Student: I'd like to start with the surface being covered: one face of a bacterial protein from the DUF600 family, made of helix, a neighbouring strand and a little loop. The binder is a 93-residue minibinder.
Target sequence: MSDIREDKNTLNGMFQELSNVIVPSLPAEWIKIVAGYFIETESKVSHFQLFVLNENDDDYLDLVKESWESDKYDNAIVDAEDVCKKIHEICCKVGDDWSMMTFVVECDGAYNVDYSYEPIKSYDARYLLDWQSSYLA
Starting binder sequence: MKKIKIYVTSKSPNLIIDVIKKVLKLFKDYRKFLIILELPDGEVYEILILVKDNGDAIYTIKPADQEEYISYSLEGEDYKDVDVDITVEEVEE

Predicted complex (target, then binder):
Amino acid sequence: MSDIREDKNTLNGMFQELSNVIVPSLPAEWIKIVAGYFIETESKVSHFQLFVLNENDDDYLDLVKESWESDKYDNAIVDAEDVCKKIHEICCKVGDDWSMMTFVVECDGAYNVDYSYEPIKSYDARYLLDWQSSYLA
Amino acid sequence: MKKIKIYVTSKSPNLIIDVIKKVLKLFKDYRKFLIILELPDGEVYEILILVKDNGDAIYTIKPADQEEYISYSLEGEDYKDVDVDITVEEVEE
Repeated sequence: MSDIREDKNTLNGMFQELSNVIVPSLPAEWIKIVAGYFIETESKVSHFQLFVLNENDDDYLDLVKESWESDKYDNAIVDAEDVCKKIHEICCKVGDDWSMMTFVVECDGAYNVDYSYEPIKSYDARYLLDWQSSYLA
Repeated sequence: MKKIKIYVTSKSPNLIIDVIKKVLKLFKDYRKFLIILELPDGEVYEILILVKDNGDAIYTIKPADQEEYISYSLEGEDYKDVDVDITVEEVEE
């Protein structure tokens, strides 16, 4: 189907898009974005987490949780989840069916993507707690 | 945001999904919902829904007495046989 080199070029462009759909909603003092996309192994139900660390704050702001009180981040959440879903679809086409993807970007433009292949069980949120401990410390 | 209080009179295997799909069908012009869902046994859940342009949605569910939540993705399908017995009470604000 797709050439592996073409898929890598597409993925690089999609990680840039992922940053581009999140950043415009953020306050000017943001310093770090942490996004997580997770696929339950059996059901294929997906989960999404989006956190931002702002300058002078000790704790990350949970943008999904902010949606209870504000519309400010709704577009960032929806658009970022869409991009993550497309990234997963592309990876699956070449046999790379990861269960967790973590996207971390810093305000200077540097970013990193980590993948995990550990199974995720339905109705078990322990992996989210472990993930948050690893990436939001 | 459309705020709705829903009382369910019977259980079903896919209750949460069926409630969400029925709400989206009843209130087509809205893109964000807060559902306060009360089950027959008295449990109360809050469900926040963000609807995408293509009809897909992200929903987040939280027991009303807890701070922890789980977000899910929902594919936009027209579910013509959504047959869940609910009473809908619209909530201002």
What holds the two together?

Tutor: In the starting model, three regions do. The target's helices offer an acidic patch, Asp71, Asp74, Glu81 and Asp82, which the binder's Lys32 and Lys52 face. Beside it lies a greasy strip, Ile77 and Val78 with Trp68 nearby, covered by the binder's Leu48, Leu50, Ile58, Thr60 and Lys62. The target's strand, Val45 to Gln49, runs along the binder's last strand, residues 70 to 73. Around the rim, the binder's Glu67 and Glu75 pair with the target's Lys65 and Lys85, and its Tyr69 reaches Asp62. All the structures and outcomes we discuss are computed: they are predictions from a structure prediction model, not measurements from a laboratory.

Student: The first step is L48F + Y69I, one change in a central strand and one in a loop. How does it fare?

Tutor: It scores below the working design, so the start stays. Phe48 still covers the target's Ser67 and Trp68, as Leu48 did. Tyr69 had a hydrogen bond to Asp62 and contact with Val64; Ile69 has no lasting contact. The pose also shifts, loosening Lys32, Leu50 and Thr60. Isoleucine can't replace the lost hydrogen bond, which probably contributes, though the two changes aren't separated.

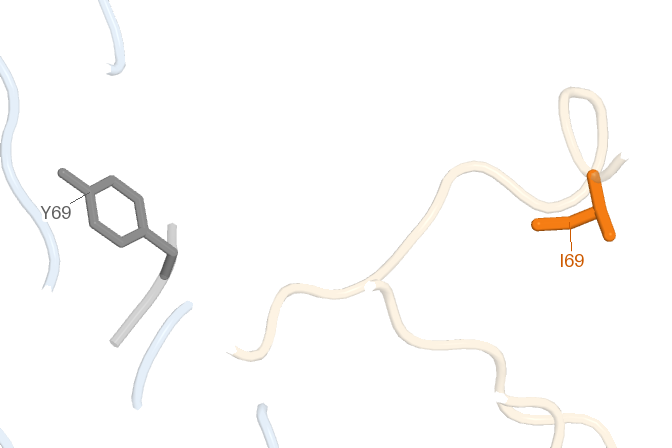
Y69I on the binder, old side chain in gray and new one in orange; target residues would be blue, but none is close enough to be drawn. Throughout, dashed lines are the polar contacts of just the one model drawn; the discussion ignores those that don't recur across predictions.

Student: Next is L48K + L50H + E68R, again from the starting design. Two of these sit close together on the strand facing the helices.

Tutor: The predicted effect is strongly negative, and the changes are dropped. Leu48 packs on the target's Ser67 and Trp68, and Leu50 on Asp74, Ile77 and Val78, while Glu68 has only a faint touch on the target's Leu129. The model finds no dependable placement for the variant, so there are no new contacts to read. A likely reason is that polar or charged groups suit that greasy strip poorly.

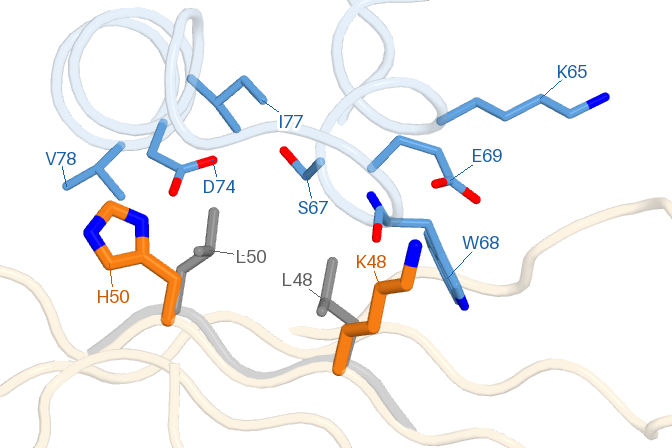
L48K and L50H, with the variant laid onto the earlier design's pose, near the target's Trp68, Asp74, Ile77 and Val78.

Student: What about K52Y + E75D? Lysine becomes an aromatic, and glutamate becomes its shorter cousin.

Tutor: This pair is predicted to destabilize the complex, and the start remains the working design. Tyr52 still lies against the target's Val78 and Asp82 and hydrogen-bonds to Glu81, but Lys52's salt bridges to Glu81 and Asp82 are gone. Asp75 also loses Glu75's salt bridge to Lys85. Tyr69 gains contact with Trp68 but gives up its bond to Asp62. Lost charge pairing at both sites is a fair suspect.

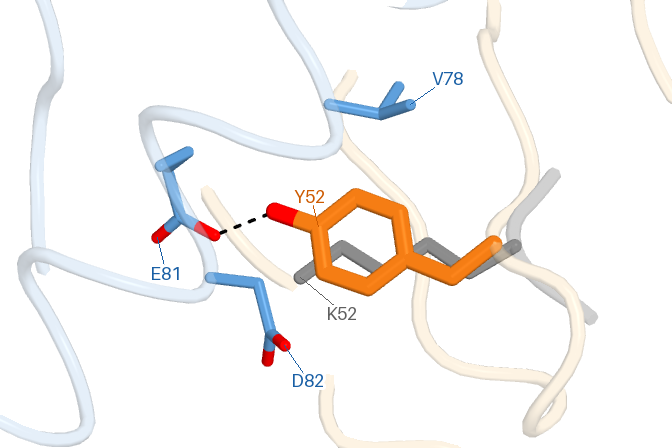
K52Y beside the target's Val78, Glu81 and Asp82.

Student: K32I + K52H + Y72S touches both lysines and a tyrosine on the last strand. Can the interface absorb that?

Tutor: Not in the prediction: it is expected to be a much weaker binder, and nothing is kept. Lys32 bonds to the backbone of the target's Ser67 and Ser70 and forms salt bridges with Asp71 and Asp74. Lys52 pairs with Glu81 and Asp82, and Tyr72 packs on Val45 and His47. No trustworthy pose emerges for the variant. Isoleucine offers neither charge nor hydrogen bonds to that acidic patch, a probable part of the problem.

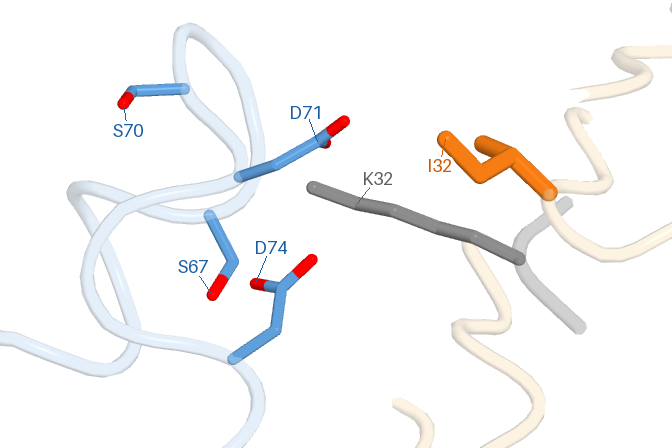
K32I, with the variant laid onto the earlier design's pose, near the target's Ser67, Ser70, Asp71 and Asp74.

Student: Then L48I + E68N + S71T, three modest swaps.

Tutor: No clear difference is predicted, so the start is retained. Ile48 keeps Leu48's packing on the target's Ser67 and Trp68, as one might expect from a side chain of similar size and greasiness. Asn68 loses a contact that was already faint. Ser71's backbone hydrogen-bonds to His47 in the target's strand; Thr71 makes only light contact with that strand and Val64.

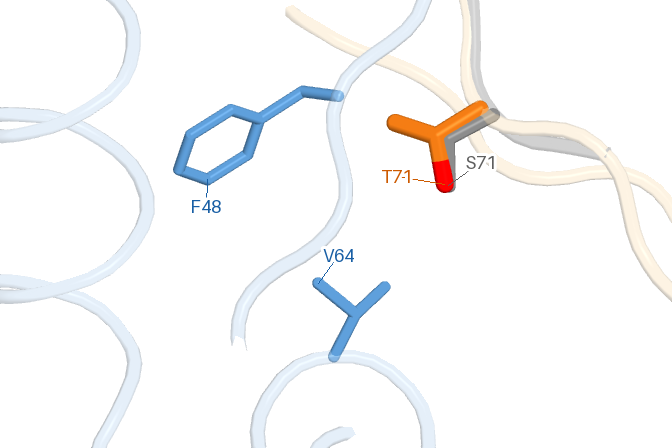
S71T near the target's Phe48 and Val64.

Student: K32N + I58K + Y72H puts a neutral amide at 32 and a charge at 58. What happens?

Tutor: The variant scores far below the working design, which is unchanged. Besides Lys32 and Tyr72, this step alters Ile58, which packs on the target's Ile77, Val78 and Glu81. The model again gives no reliable pose. Asparagine is polar but uncharged, so it can't form Lys32's salt bridges, and Lys58 brings charge to a largely greasy spot. Either could matter; the step can't say which.

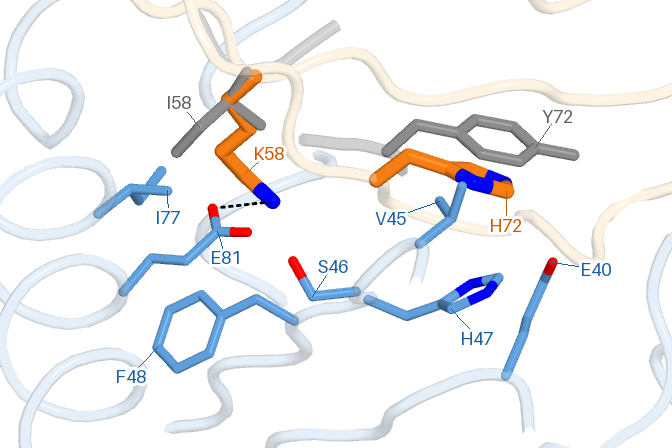
I58K and Y72H near the target's Ile77 and Glu81, and Val45 and His47.

Student: How about K32H + T60M? That's another replacement for the same lysine.

Tutor: This one comes out level, and the start still stands. His32 keeps a hydrogen bond to the backbone of the target's Ser67, adds one to Asp74, and packs on Ser67, Asp71 and Asp74. Met60 stays on Trp68, where Thr60 was, and reaches Val64 too. Perhaps histidine is tolerated because it can still hydrogen-bond in the acidic patch.

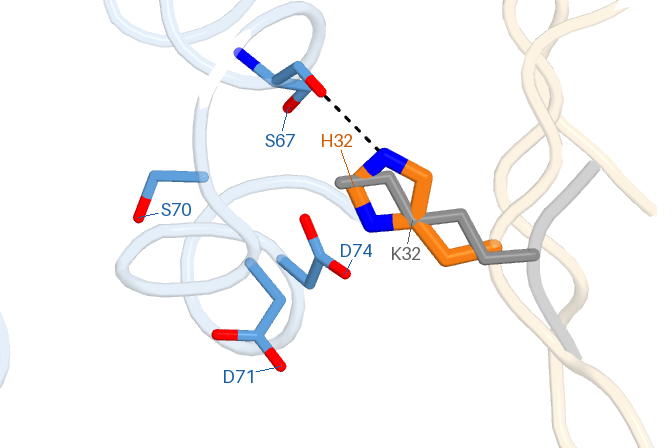
K32H near the target's Ser67, Ser70, Asp71 and Asp74.

Student: On the last strand, I70W + Y72H offers a large aromatic at one position and a smaller ring at another.

Tutor: The predicted effect is negligible, so neither change is adopted. Ile70 only grazes the target's His47, whereas Trp70 packs on His47 and Ala125. His72 keeps Tyr72's contact with His47 but loses Val45. The extra surface at 70 may simply offset the loss at 72, though the contacts don't settle it.

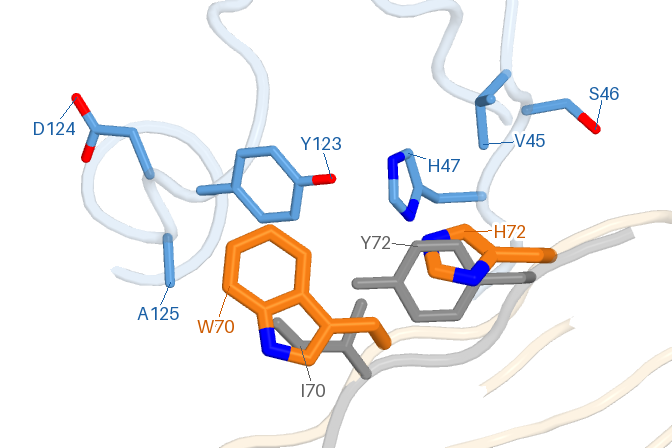
I70W and Y72H near the target's Val45, His47 and Ala125.

Student: L50R + S71F combines a charge in the centre with a bulky ring at the strand edge. Where does that land?

Tutor: Far below the working design in the prediction, so the start is kept. Leu50 covers the target's Asp74, Ile77 and Val78, and Ser71's backbone bonds to His47. The variant has no pose worth interpreting. Arg50 would set a charge against Ile77 and Val78, a plausible cause, but Phe71's share is unknown.

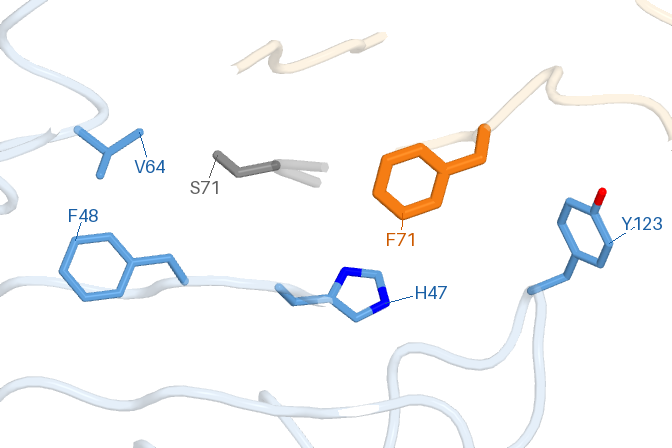
S71F, with the variant laid onto the earlier design's pose, near the target's His47, Phe48, Val64 and Tyr123.

Student: And E46F + L48R + D56P?

Tutor: It is predicted to destabilize the complex severely, and the start holds. Glu46 hydrogen-bonds to the target's Trp68, Leu48 packs on Trp68 and Ser67, and Asp56 sits loosely near Lys85. No confident arrangement survives. Arg48, like Lys48 earlier, puts charge where a greasy side chain sat, which may be part of the trouble, but the blame stays shared among the three.

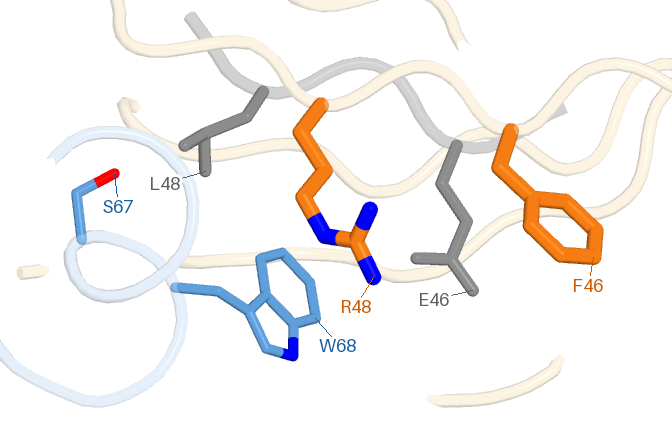
E46F and L48R near the target's Ser67 and Trp68.

Student: I61V + S71T brings back threonine at 71, now with a trimmed residue on strand 4.

Tutor: It scores above the working design, so both changes are carried forward. Neither Ile61 nor Val61 has a steady target contact. Thr71 pairs with the target's Phe48 backbone to backbone, in place of Ser71's backbone bond to His47, and Ile70 now packs on His47. The new strand contacts may help, but the earlier step containing S71T was neutral, so it earns no sole credit.

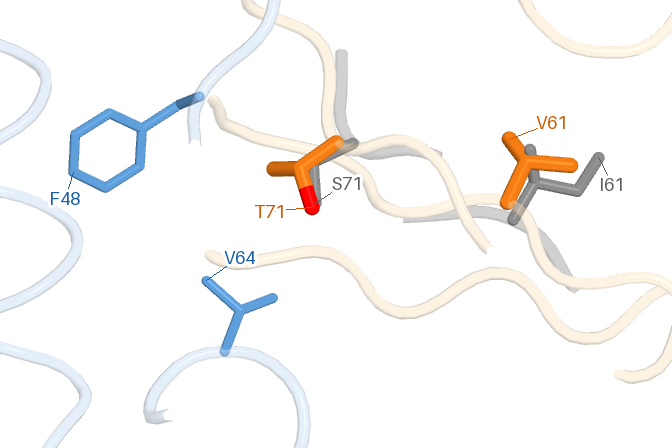
I61V and S71T near the target's Phe48 and Val64.

Student: From that new working design, T60E + E75R makes one residue acidic and reverses the charge of another.

Tutor: The predicted effect is strongly negative; the working design keeps Thr60 and Glu75. Glu60 still packs on the target's Trp68 and even hydrogen-bonds to it. Arg75 swaps the salt bridge to Lys85 for one to Asp82, and the whole pose is different. Placing Arg75's positive charge near Lys85 is probably unfavourable, but local contacts alone don't explain so large a drop.

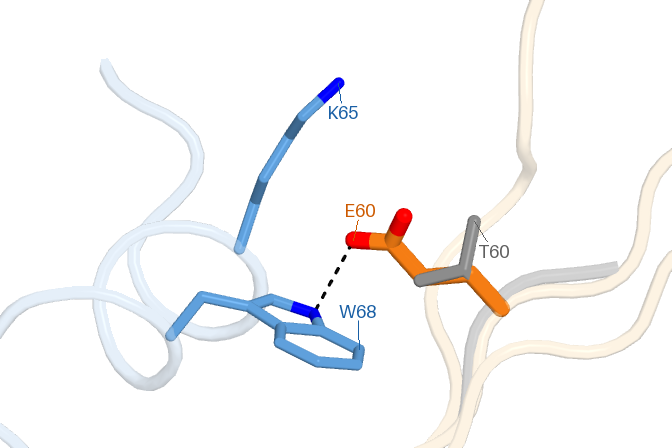
T60E, with the old binder laid onto the new pose, near the target's Lys65 and Trp68.

Student: T60A + Y72G strips two side chains down to almost nothing. Does the interface miss them?

Tutor: Apparently not: this is expected to be a stronger binder, and both changes join the working design. Ala60 still packs on the target's Trp68. Gly72 keeps only a light touch on the strand where Tyr72 packed on Val45 and His47. Meanwhile Tyr69 gains Trp68, and Thr71 bonds to His47 through its backbone and to Phe48's backbone through its side chain. Ser73 loses its bond to Glu81. Smaller side chains may allow a closer fit, but the step doesn't separate the two.

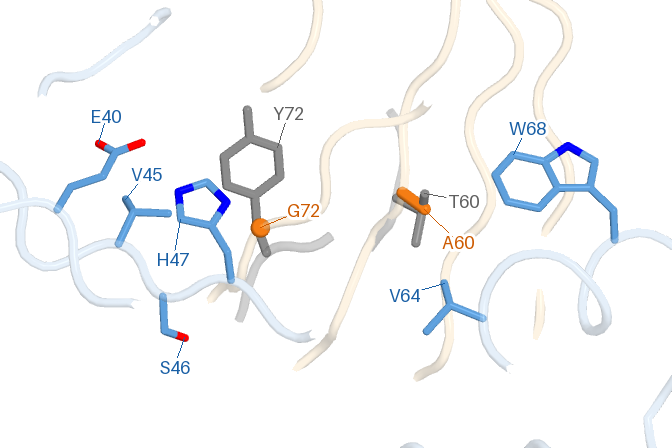
T60A and Y72G near the target's Trp68, and Val45 and His47.

Student: Now L48V + K62R + Q66E, built on that design.

Tutor: The predicted effect is positive, and all three changes are kept. Val48 holds Leu48's contacts with the target's Ser67 and Trp68, and Arg62 stays on Trp68 as Lys62 did. Position 66 has no steady contact before or after. Glu46 now packs on Trp68 instead of hydrogen-bonding to it, while Lys32 loses its packing on Ser67 and Thr71 its bond to Phe48's backbone. The contacts don't explain the gain.

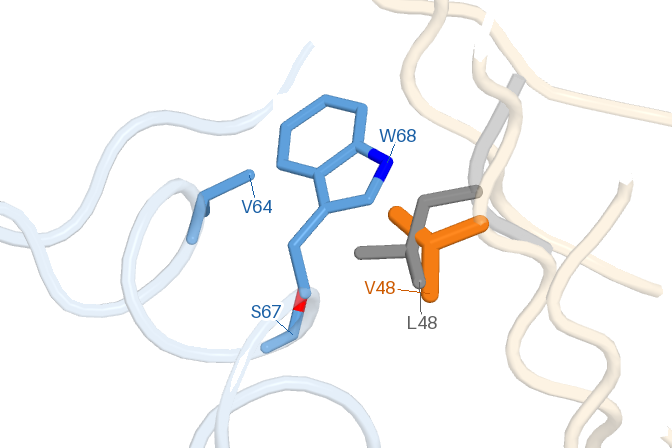
L48V near the target's Val64, Ser67 and Trp68.

Student: L34E + I58R puts charge on two neighbouring strands. Could arginine find a partner there?

Tutor: It does, yet the variant scores far below the working design and is set aside. Arg58 forms a salt bridge with the target's Glu81 and touches Ile77, but gives up Val78. Glu34 merely brushes Trp68, where Leu34 packed. Lys52 also loses its salt bridge to Glu81, and Asp56 its bridge to Lys85. Probably one new charge pair doesn't repay the lost greasy contact and the disrupted pairs nearby.

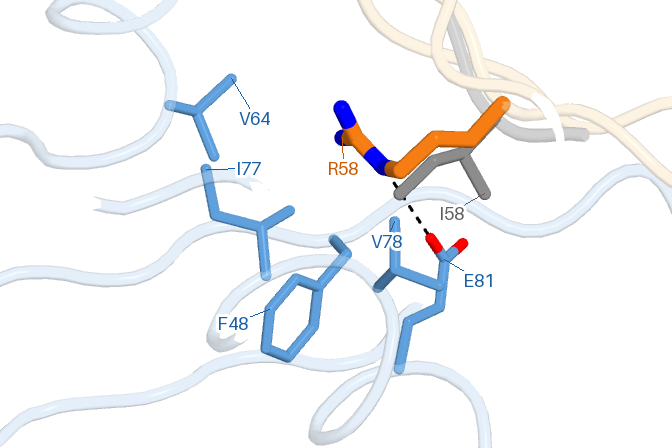
I58R near the target's Ile77, Val78 and Glu81.

Student: E46L + L50A + E67Y keeps 50 greasy but makes it small. Is that enough?

Tutor: No: it is predicted to be a much weaker binder, and the working design is untouched. Glu46 packs on the target's Trp68, Leu50 covers Asp74, Ile77 and Val78, and Glu67 has a salt bridge to Lys65. The model can't place the variant reliably. Alanine is probably too small to fill leucine's role, and Tyr67 can't carry glutamate's charge, but their shares can't be divided.

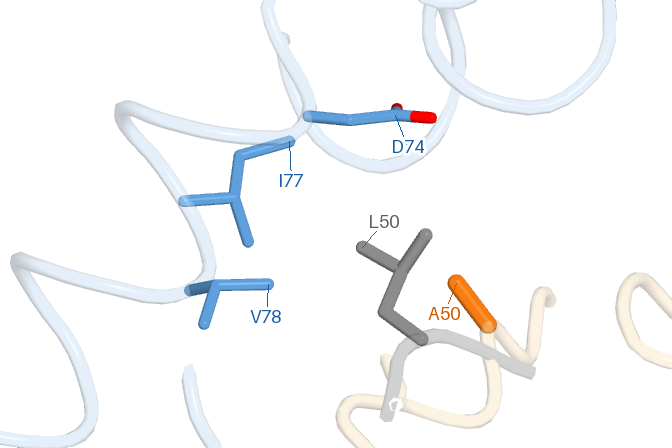
L50A near the target's Asp74, Ile77 and Val78.

Student: And K32V + E75I, which removes a charge at each of two sites?

Tutor: It is predicted to destabilize the complex strongly, so neither change is taken up. Lys32 bonds to the backbone of the target's Ser67 and Ser70 and pairs with Asp71 and Asp74; Glu75 pairs with Lys85. Valine and isoleucine can form none of those salt bridges, which fits the loss of any dependable pose.

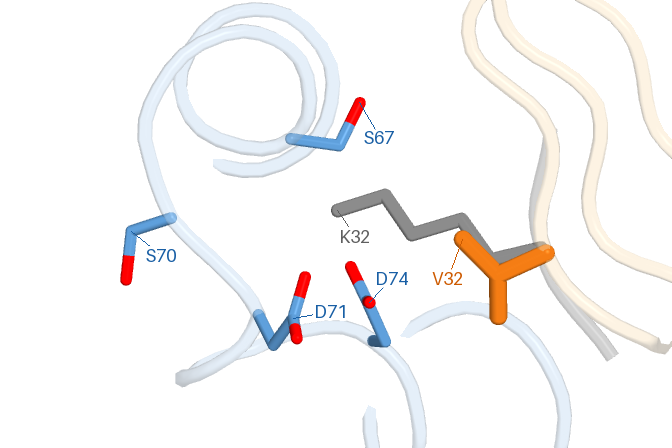
K32V, with the variant laid onto the earlier design's pose, near the target's Ser67, Ser70, Asp71 and Asp74.

Student: So which design finishes as the best?

Tutor: The one carrying L48V, T60A, I61V, K62R, Q66E, S71T and Y72G. It scores far above the start, and its modelled interface is confident.
Final binder sequence: MKKIKIYVTSKSPNLIIDVIKKVLKLFKDYRKFLIILELPDGEVYEIVILVKDNGDAIYAVRPADEEEYITGSLEGEDYKDVDVDITVEEVEE

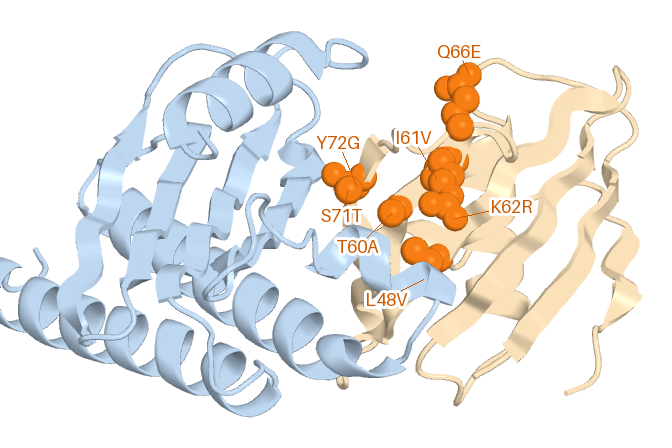
The whole final complex, target in pale blue and binder in pale orange, with the side chains that differ from the start as orange spheres.

Student: What, then, does this target want from a binder?

Tutor: The predictions favor four things. First, hydrogen-bonding, preferably positive side chains facing the acidic patch: Lys32 at Asp71 and Asp74, Lys52 at Glu81 and Asp82. Histidine passes at 32; isoleucine, valine and asparagine appear there only in steps that fail badly.

Second, greasy side chains over Trp68, Ile77 and Val78: Leu34, Val48, Leu50 and Ile58. At 48, valine and isoleucine are accepted, while lysine and arginine occur only in large losses. At 50, histidine, arginine and alanine all do too, always in company. Charge at 58 and glutamate at 60 are also best avoided, on similarly mixed evidence; alanine sits at 60 in the best design.

Third, rim partners: Glu67 for Lys65, Glu75 for Lys85, and Tyr69 for Asp62. Every step that replaces one of them scores lower, though never with that change alone.

Fourth, a slim last strand along Ser46 and His47, with Thr71 and Ser73 bonding there. Tyr72 seems dispensable, since glycine sits in the best design. Because every step mixes changes, treat these as leanings to test one residue at a time.